# Designing a minibinder for a Bacteroidota dihydroorotase domain protein

The target is a dihydroorotase bacterial domain-containing protein from Bacteroidota.

Target sequence: MKNPFTILSRLLCLLILTGTLSPAAQAQSTFQWEDYRLEITVPDDFKVNKNTSETFEMSGEGMELIMEIVEEDITLEDLEEATVAGAEEMELDEIDEATAVSSNGLKGFYVEGVKDGSRIMFAGMLDPRTQTNFFIAIVFDDEDKQAEKDAIKILNSIKRMR

Starting binder: RLRLASALIRRRFRLFFAYLSVAIEEAIFRINMRRRDNNGSHAGAESELEEFRRELRELRAEIRRAGAFRYYRRLRRRRLRR

In silico complex, binder last:
Amino acid sequence: MKNPFTILSRLLCLLILTGTLSPAAQAQSTFQWEDYRLEITVPDDFKVNKNTSETFEMSGEGMELIMEIVEEDITLEDLEEATVAGAEEMELDEIDEATAVSSNGLKGFYVEGVKDGSRIMFAGMLDPRTQTNFFIAIVFDDEDKQAEKDAIKILNSIKRMR
Amino acid sequence: RLRLASALIRRRFRLFFAYLSVAIEEAIFRINMRRRDNNGSHAGAESELEEFRRELRELRAEIRRAGAFRYYRRLRRRRLRR
């Protein structure tokens, strides 16, 4: 009789129960910015505050999200510099080095900076299929390490609607 | 296409970044208010906070509508004097 399956089954049940009791962002909702056929996935406590042809804004617990369309084209070659320049022009402090983002067919760069005790993840994004440029800022308490992880997930969740 | 110099990018998108800066300050303000509410700090500041939020919303509208660099400078000066 092979007992390793019985032991594995008990461990698997324990792991499943432990995983299902995790307080981490297990509930998520997807919202649409219809004018640009983009969708974004965020924790379930987020709500849409503004959804126009130029601006998409949301609020969640301890987090604020702002997306704005750029009226002029920015090439991928210039996007890193534009993201850094934007962060500097907005007078964010402690701006880190830009990090490349490539997810769901979108490409861009983000930096993180600090202002008035808040951390801002500021990204310049390009959809090369539609030539859509947008900037996104995700704002949260500088000491909130979980919010930083959630912000990265949110940024990587942005995709074209099917 | 040749890369744009940093100075050209800043000049070309200055009003766009100014609009974003005001939007981000409004977001920071909301986060700070929630943190104060969670700590039970309500000491008579509610009307001042709403006035600040209204001023930021008005500035965003003015920047978007007219690209009014002067209004952005005026709001920054008022804030710095506090």

Every verdict on binding here comes from scoring a predicted interface, so structures and outcomes alike are computed, not measured.

1. What follows from R14K and R76K? In the binder's first helix R14 grazes target E89, while R76, in the second, has no steady contact. The pair is predicted to be neutral, and the starting binder remains the parent sequence. Neither lysine engages the target, but both preserve positive charge, so probably little is lost.

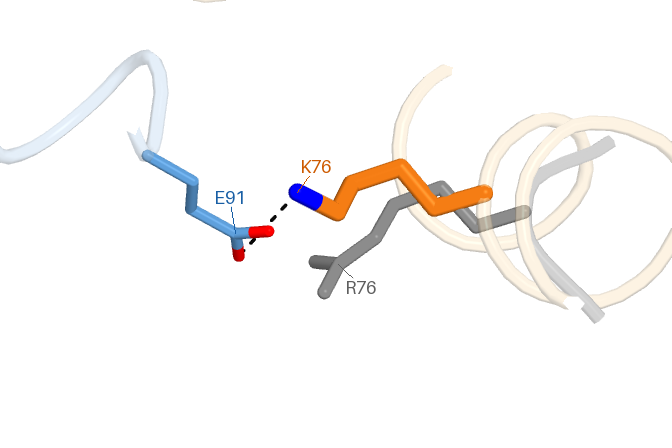
R76K near target E91, with the old side chain gray, the new one orange and target residues blue. Only one of the repeated predictions is pictured each time, with dashes for its possible hydrogen bonds; the text follows the consensus of the predictions, so the two can differ.

2. How do R14N and R64H fare? R14 brushes target E89, and R64, in the second helix, forms salt bridges with target E54 and E68 and a hydrogen bond with T55. The design ranks worse. N14 still brushes E89, and H64 hydrogen-bonds to E54. Shedding positive charge beside an acidic surface may hurt, though neither replacement can be singled out.

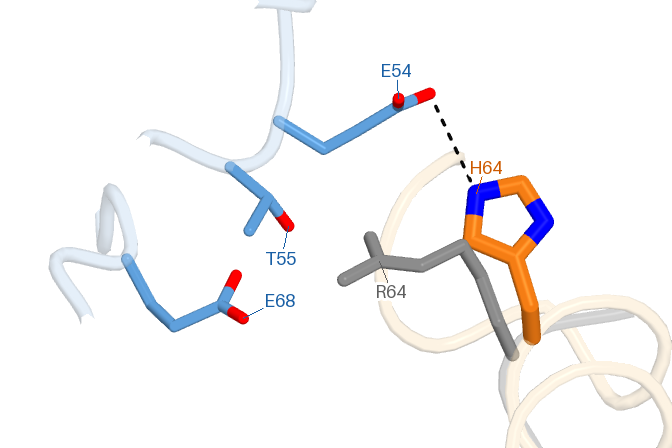
R64H with target E54, T55 and E68.

3. What about L2M with I24H? L2, at the binder's tip, makes no lasting contact, whereas I24, midway along the first helix, rests on target M90, I120 and A137. Predicted binding is far weaker. No reliable pose emerges to supply new contacts, but a polar ring plausibly suits that hydrophobic patch poorly.

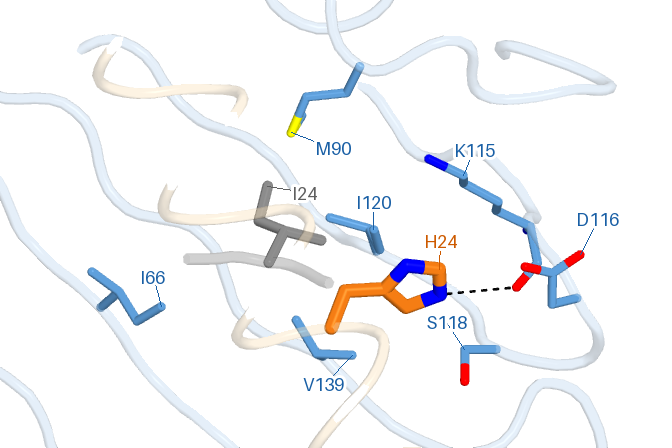
I24H among target I66, M90, I120 and V139.

4. What do I9P and R60T do? I9, early in the first helix, lies against target E81 and A82, and R60, in the second, pairs with target E57 near K50. The combination is predicted to be deleterious. Both new residues lose contact, the pose shifts, and binder R10 leaves target A85 and E88. Proline may distort the helix, although the missing R60 salt bridge could also matter.

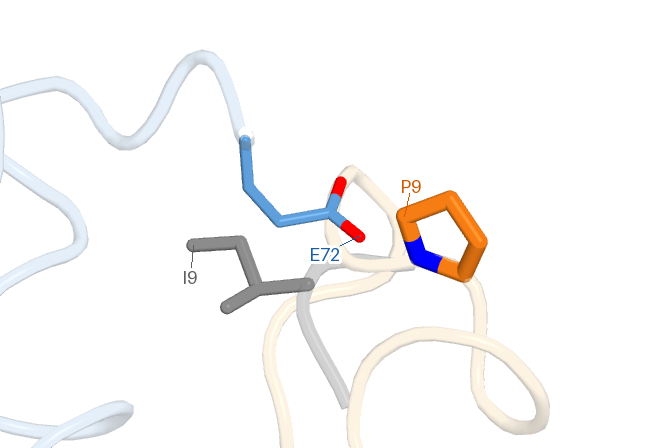
I9P near target E72, with the old binder overlaid on the new pose.

5. What happens with R30H and R35H? These arginines, late in the first helix, form salt bridges with target E64 and D141, respectively. The ranking is about the same. Each histidine hydrogen-bonds to the same partner, which apparently serves as well.

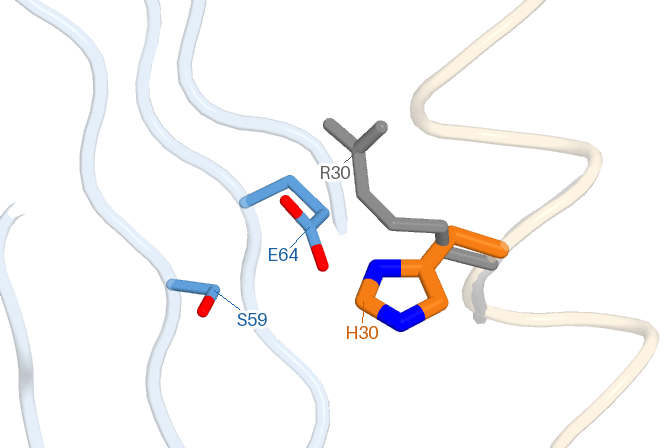
R30H beside target S59 and E64.

6. How does the binder respond to S21A and I24V? Both old residues touch target M90, and I24 also reaches I120 and A137. Predicted binding is essentially unchanged. A21 and V24 keep only the M90 contact, suggesting that a smaller side chain suffices at 24 if it stays nonpolar.

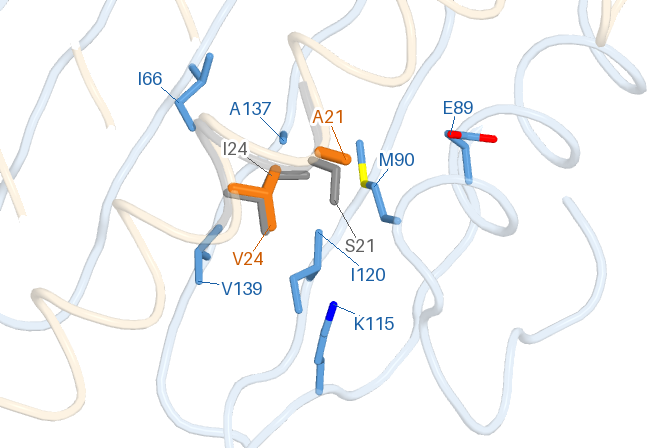
I24V and S21A near target M90, I120 and A137.

7. What is the effect of L4F and L20Q? In the first helix, L4 touches target D78 and makes a backbone hydrogen bond to it, while L20 nestles against target E68, M90 and F122. Together they are predicted to be neutral. F4 loses D78, but Q20 stays on F122 and hydrogen-bonds to the backbone of target I66, perhaps offsetting the cost of its polarity.

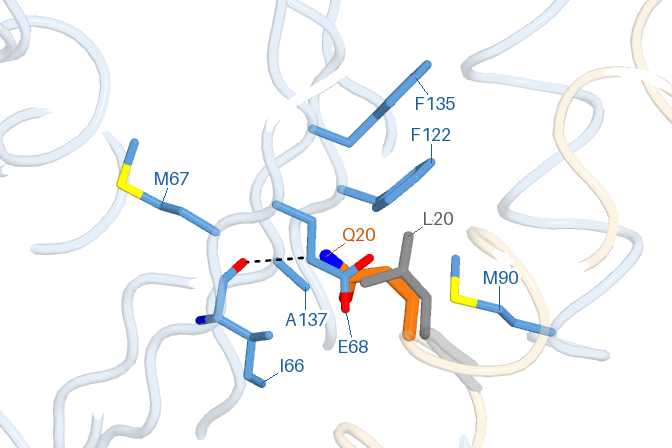
L20Q among target I66, E68, M90 and F122.

8. Where do I31W and R34Q lead? Near the end of the first helix, I31 sits on target E64, V139 and F140, and R34 pairs with E64. This design is inferior by the score. W31 lies against target G62 and D141 instead, and Q34 finds no partner. An oversized ring, the lost salt bridge or both could be responsible.

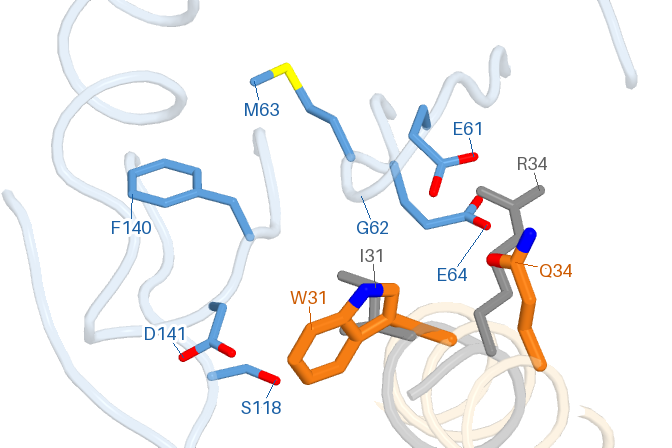
I31W and R34Q near target G62, E64, F140 and D141.

9. How do R10Q and L20E compare with the parent sequence? R10, in the first helix, touches target A85 and forms a salt bridge with E88, while L20 contacts target E68, M90 and F122. Predicted binding is weaker. Q10 retains only A85, and E20 sets its negative charge against E68. Since glutamine was tolerated at 20, repulsion is a likely cost, alongside the lost bridge.

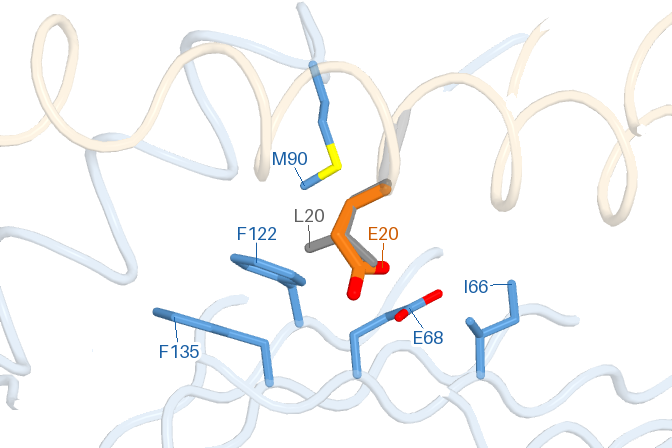
L20E among target E68, M90 and F122.

10. What comes of R10H and R12N? These first-helix arginines pair with target E88 and E72, respectively. The design ranks worse. Neither new residue holds on to the target, and binder I9 slips off target E81. The shorter, largely uncharged side chains probably cannot take over the salt bridges.

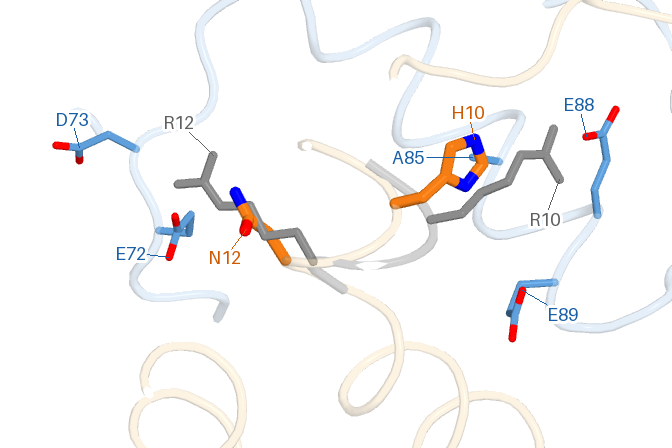
R10H and R12N near target E72, A85 and E88.

11. And R35K with R64L? R35 pairs with target D141, and R64 bonds with target E54, T55 and E68. The score hardly moves. K35 preserves its salt bridge, while L64 makes no steady contact. R64's bonds thus look dispensable, and their loss alone is unlikely to explain design 2.

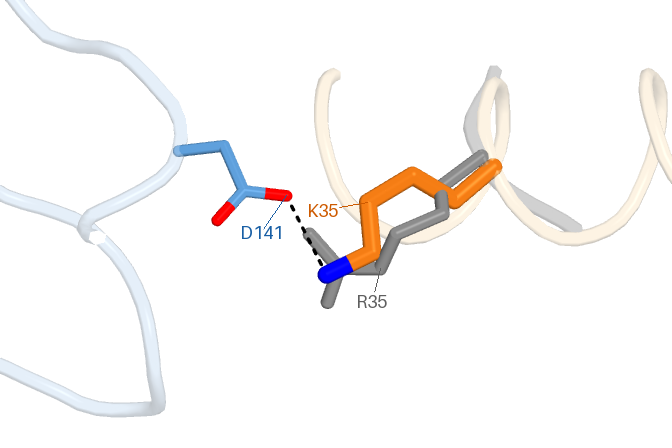
R35K beside target D141.

12. What do L2V and A27V bring? L2 has no regular partner, and A27, in the first helix, fits against target E64 and V139. They are predicted to be deleterious. V2 skims target E81 and V27 keeps both contacts, but binder A23 loses target I66 and R30 no longer lies against E64. The branched valine at 27 may wedge the helix away.

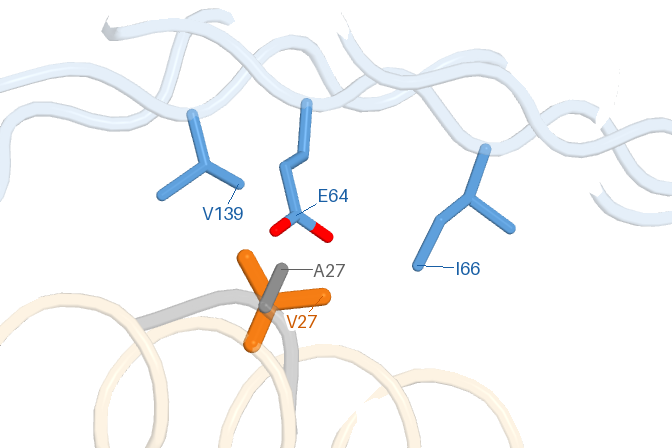
A27V against target E64, I66 and V139.

13. What results from R30L and G67N? R30 lies along target E64 and forms a salt bridge with it, while G67, in the second helix, has no steady contact. The design ranks better and becomes the parent sequence. L30 still leans on E64, and N67 adds a hydrogen bond to target E71. That bond may help, and binder R34 may make the R30 bridge redundant, but the two effects cannot be separated.

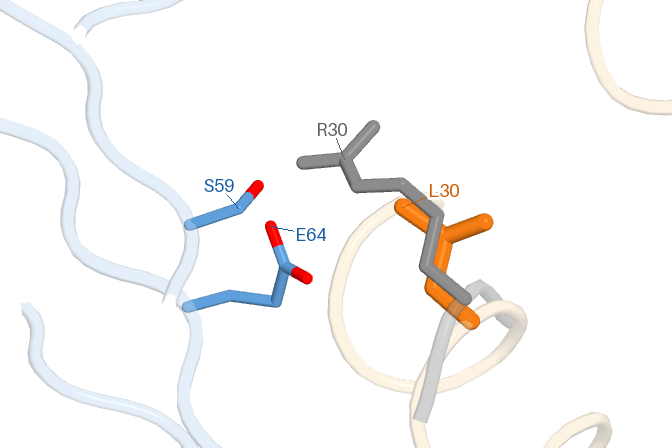
R30L beside target S59 and E64.

14. How do E26K and Y71I perform? Binder E26, in the first helix, has no stable partner. Y71, in the second, touches target E54 and E71 and hydrogen-bonds to the backbone of I69. The pair is superior by the score and is carried forward. K26 grazes target E57, I71 stays on target E71, and binder R60 trades its bridge to E57 for one to E68, leaving target K50 behind. The charge reversal may suit this acidic surface, or the smaller residue at 71 may let the second helix settle.

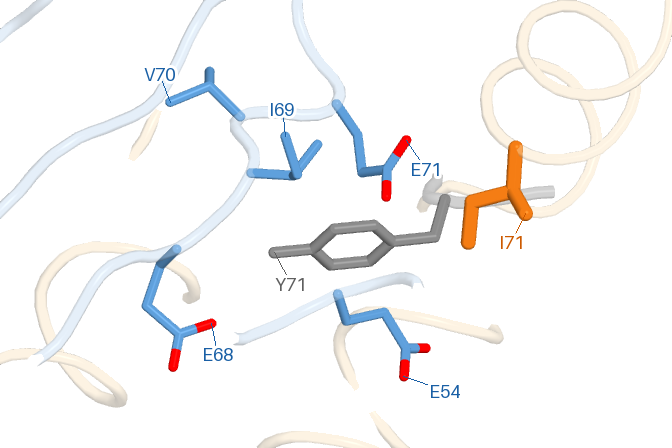
Y71I near target E54, I69 and E71.

15. What happens with R3P and R14L? Neither first-helix arginine steadily touches the target in this parent sequence. Predicted binding is much weaker. P3 makes no contact and L14 only skims target E89, while binder N67 and R70 stop resting on target E71. Local contacts do not explain so large a drop, though proline's rigidity or the loss of positive charge might.

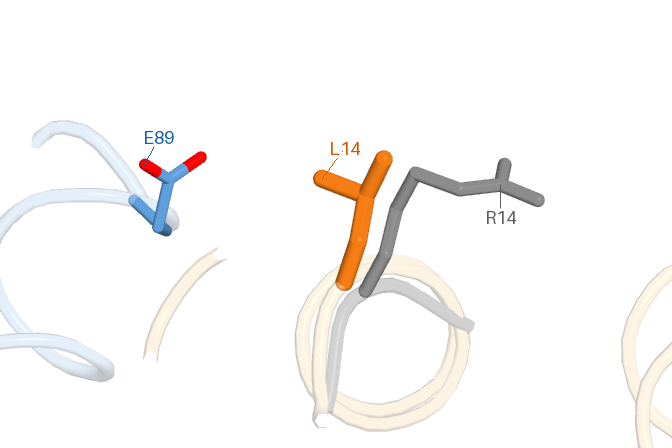
R14L near target E89.

16. What about S21G and K26R? In the first helix, S21 rests on target M90 and K26 brushes target E57. These replacements are predicted to be neutral. G21 only grazes M90, and R26 behaves like the lysine. Position 21 seems to need little side chain, and either positive residue appears to serve at 26.

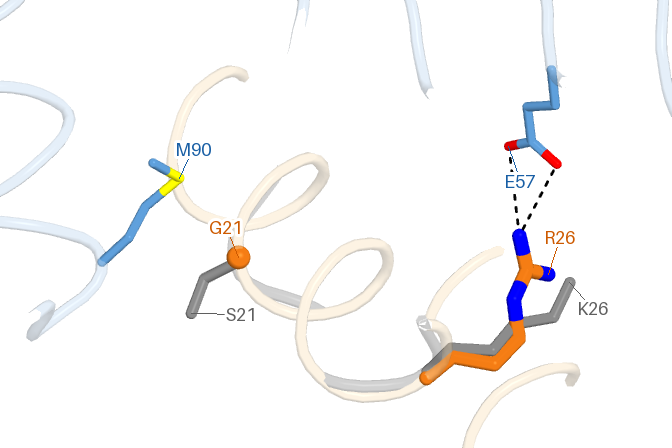
S21G and K26R with target M90 and E57.

17. What do E25A and R34S do? Binder E25, in the first helix, forms a salt bridge with target K115, and R34 forms one with target E64. The design ranks far worse. Both contacts vanish, and binder N67 and R70 no longer rest on target E71. The charge pairs probably help hold the binder in place, although their separate shares are unknown.

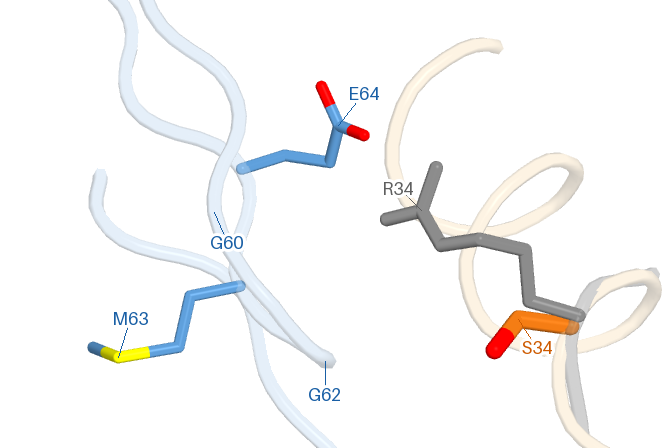
R34S near target G62 and E64.

The best overall is design 14, which carries R30L, G67N, E26K and Y71I and ranks far better than the start, with a confidently predicted interface.

Final binder: RLRLASALIRRRFRLFFAYLSVAIEKAIFLINMRRRDNNGSHAGAESELEEFRRELRELRAEIRRANAFRIYRRLRRRRLRR

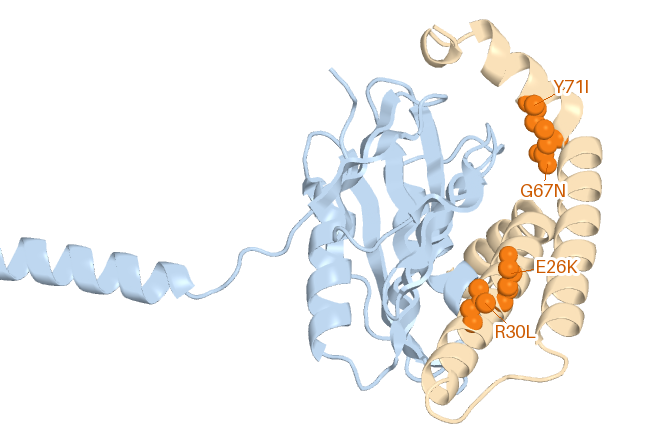
The final complex, with the target pale blue, the binder pale orange and the side chains that differ from the start as orange spheres.

The predictions favor a first helix that lays a nonpolar stripe across the target. Binder F13, F16 and F17, never varied here, cover target V70, I74 and F135, while L20, I24 and I31 meet target F122, M90, I120 and V139. Position 24 appears to want an aliphatic side chain, 27 a small one, and 31 a moderately sized hydrophobic one. Position 20 tolerates neutral glutamine.

Around this stripe, the models favor complementary charges: binder R10 with target E88 and E89, R12 with E72, R34 with E64, and binder E25 with target K115. A positive residue at 14 also seems worth keeping, whereas 21, 30, 35 and 64 are more forgiving. The best design has leucine at 30 and lysine at 26, with second-helix N67 and I71 against target E71.

Because the replacements came in pairs, the cautions are inferences. The predictions argue against proline in the first helix, histidine at 24, an acid at 20, extra bulk at 27 or 31, and stripping away the salt bridges at 10, 12, 25 and 34.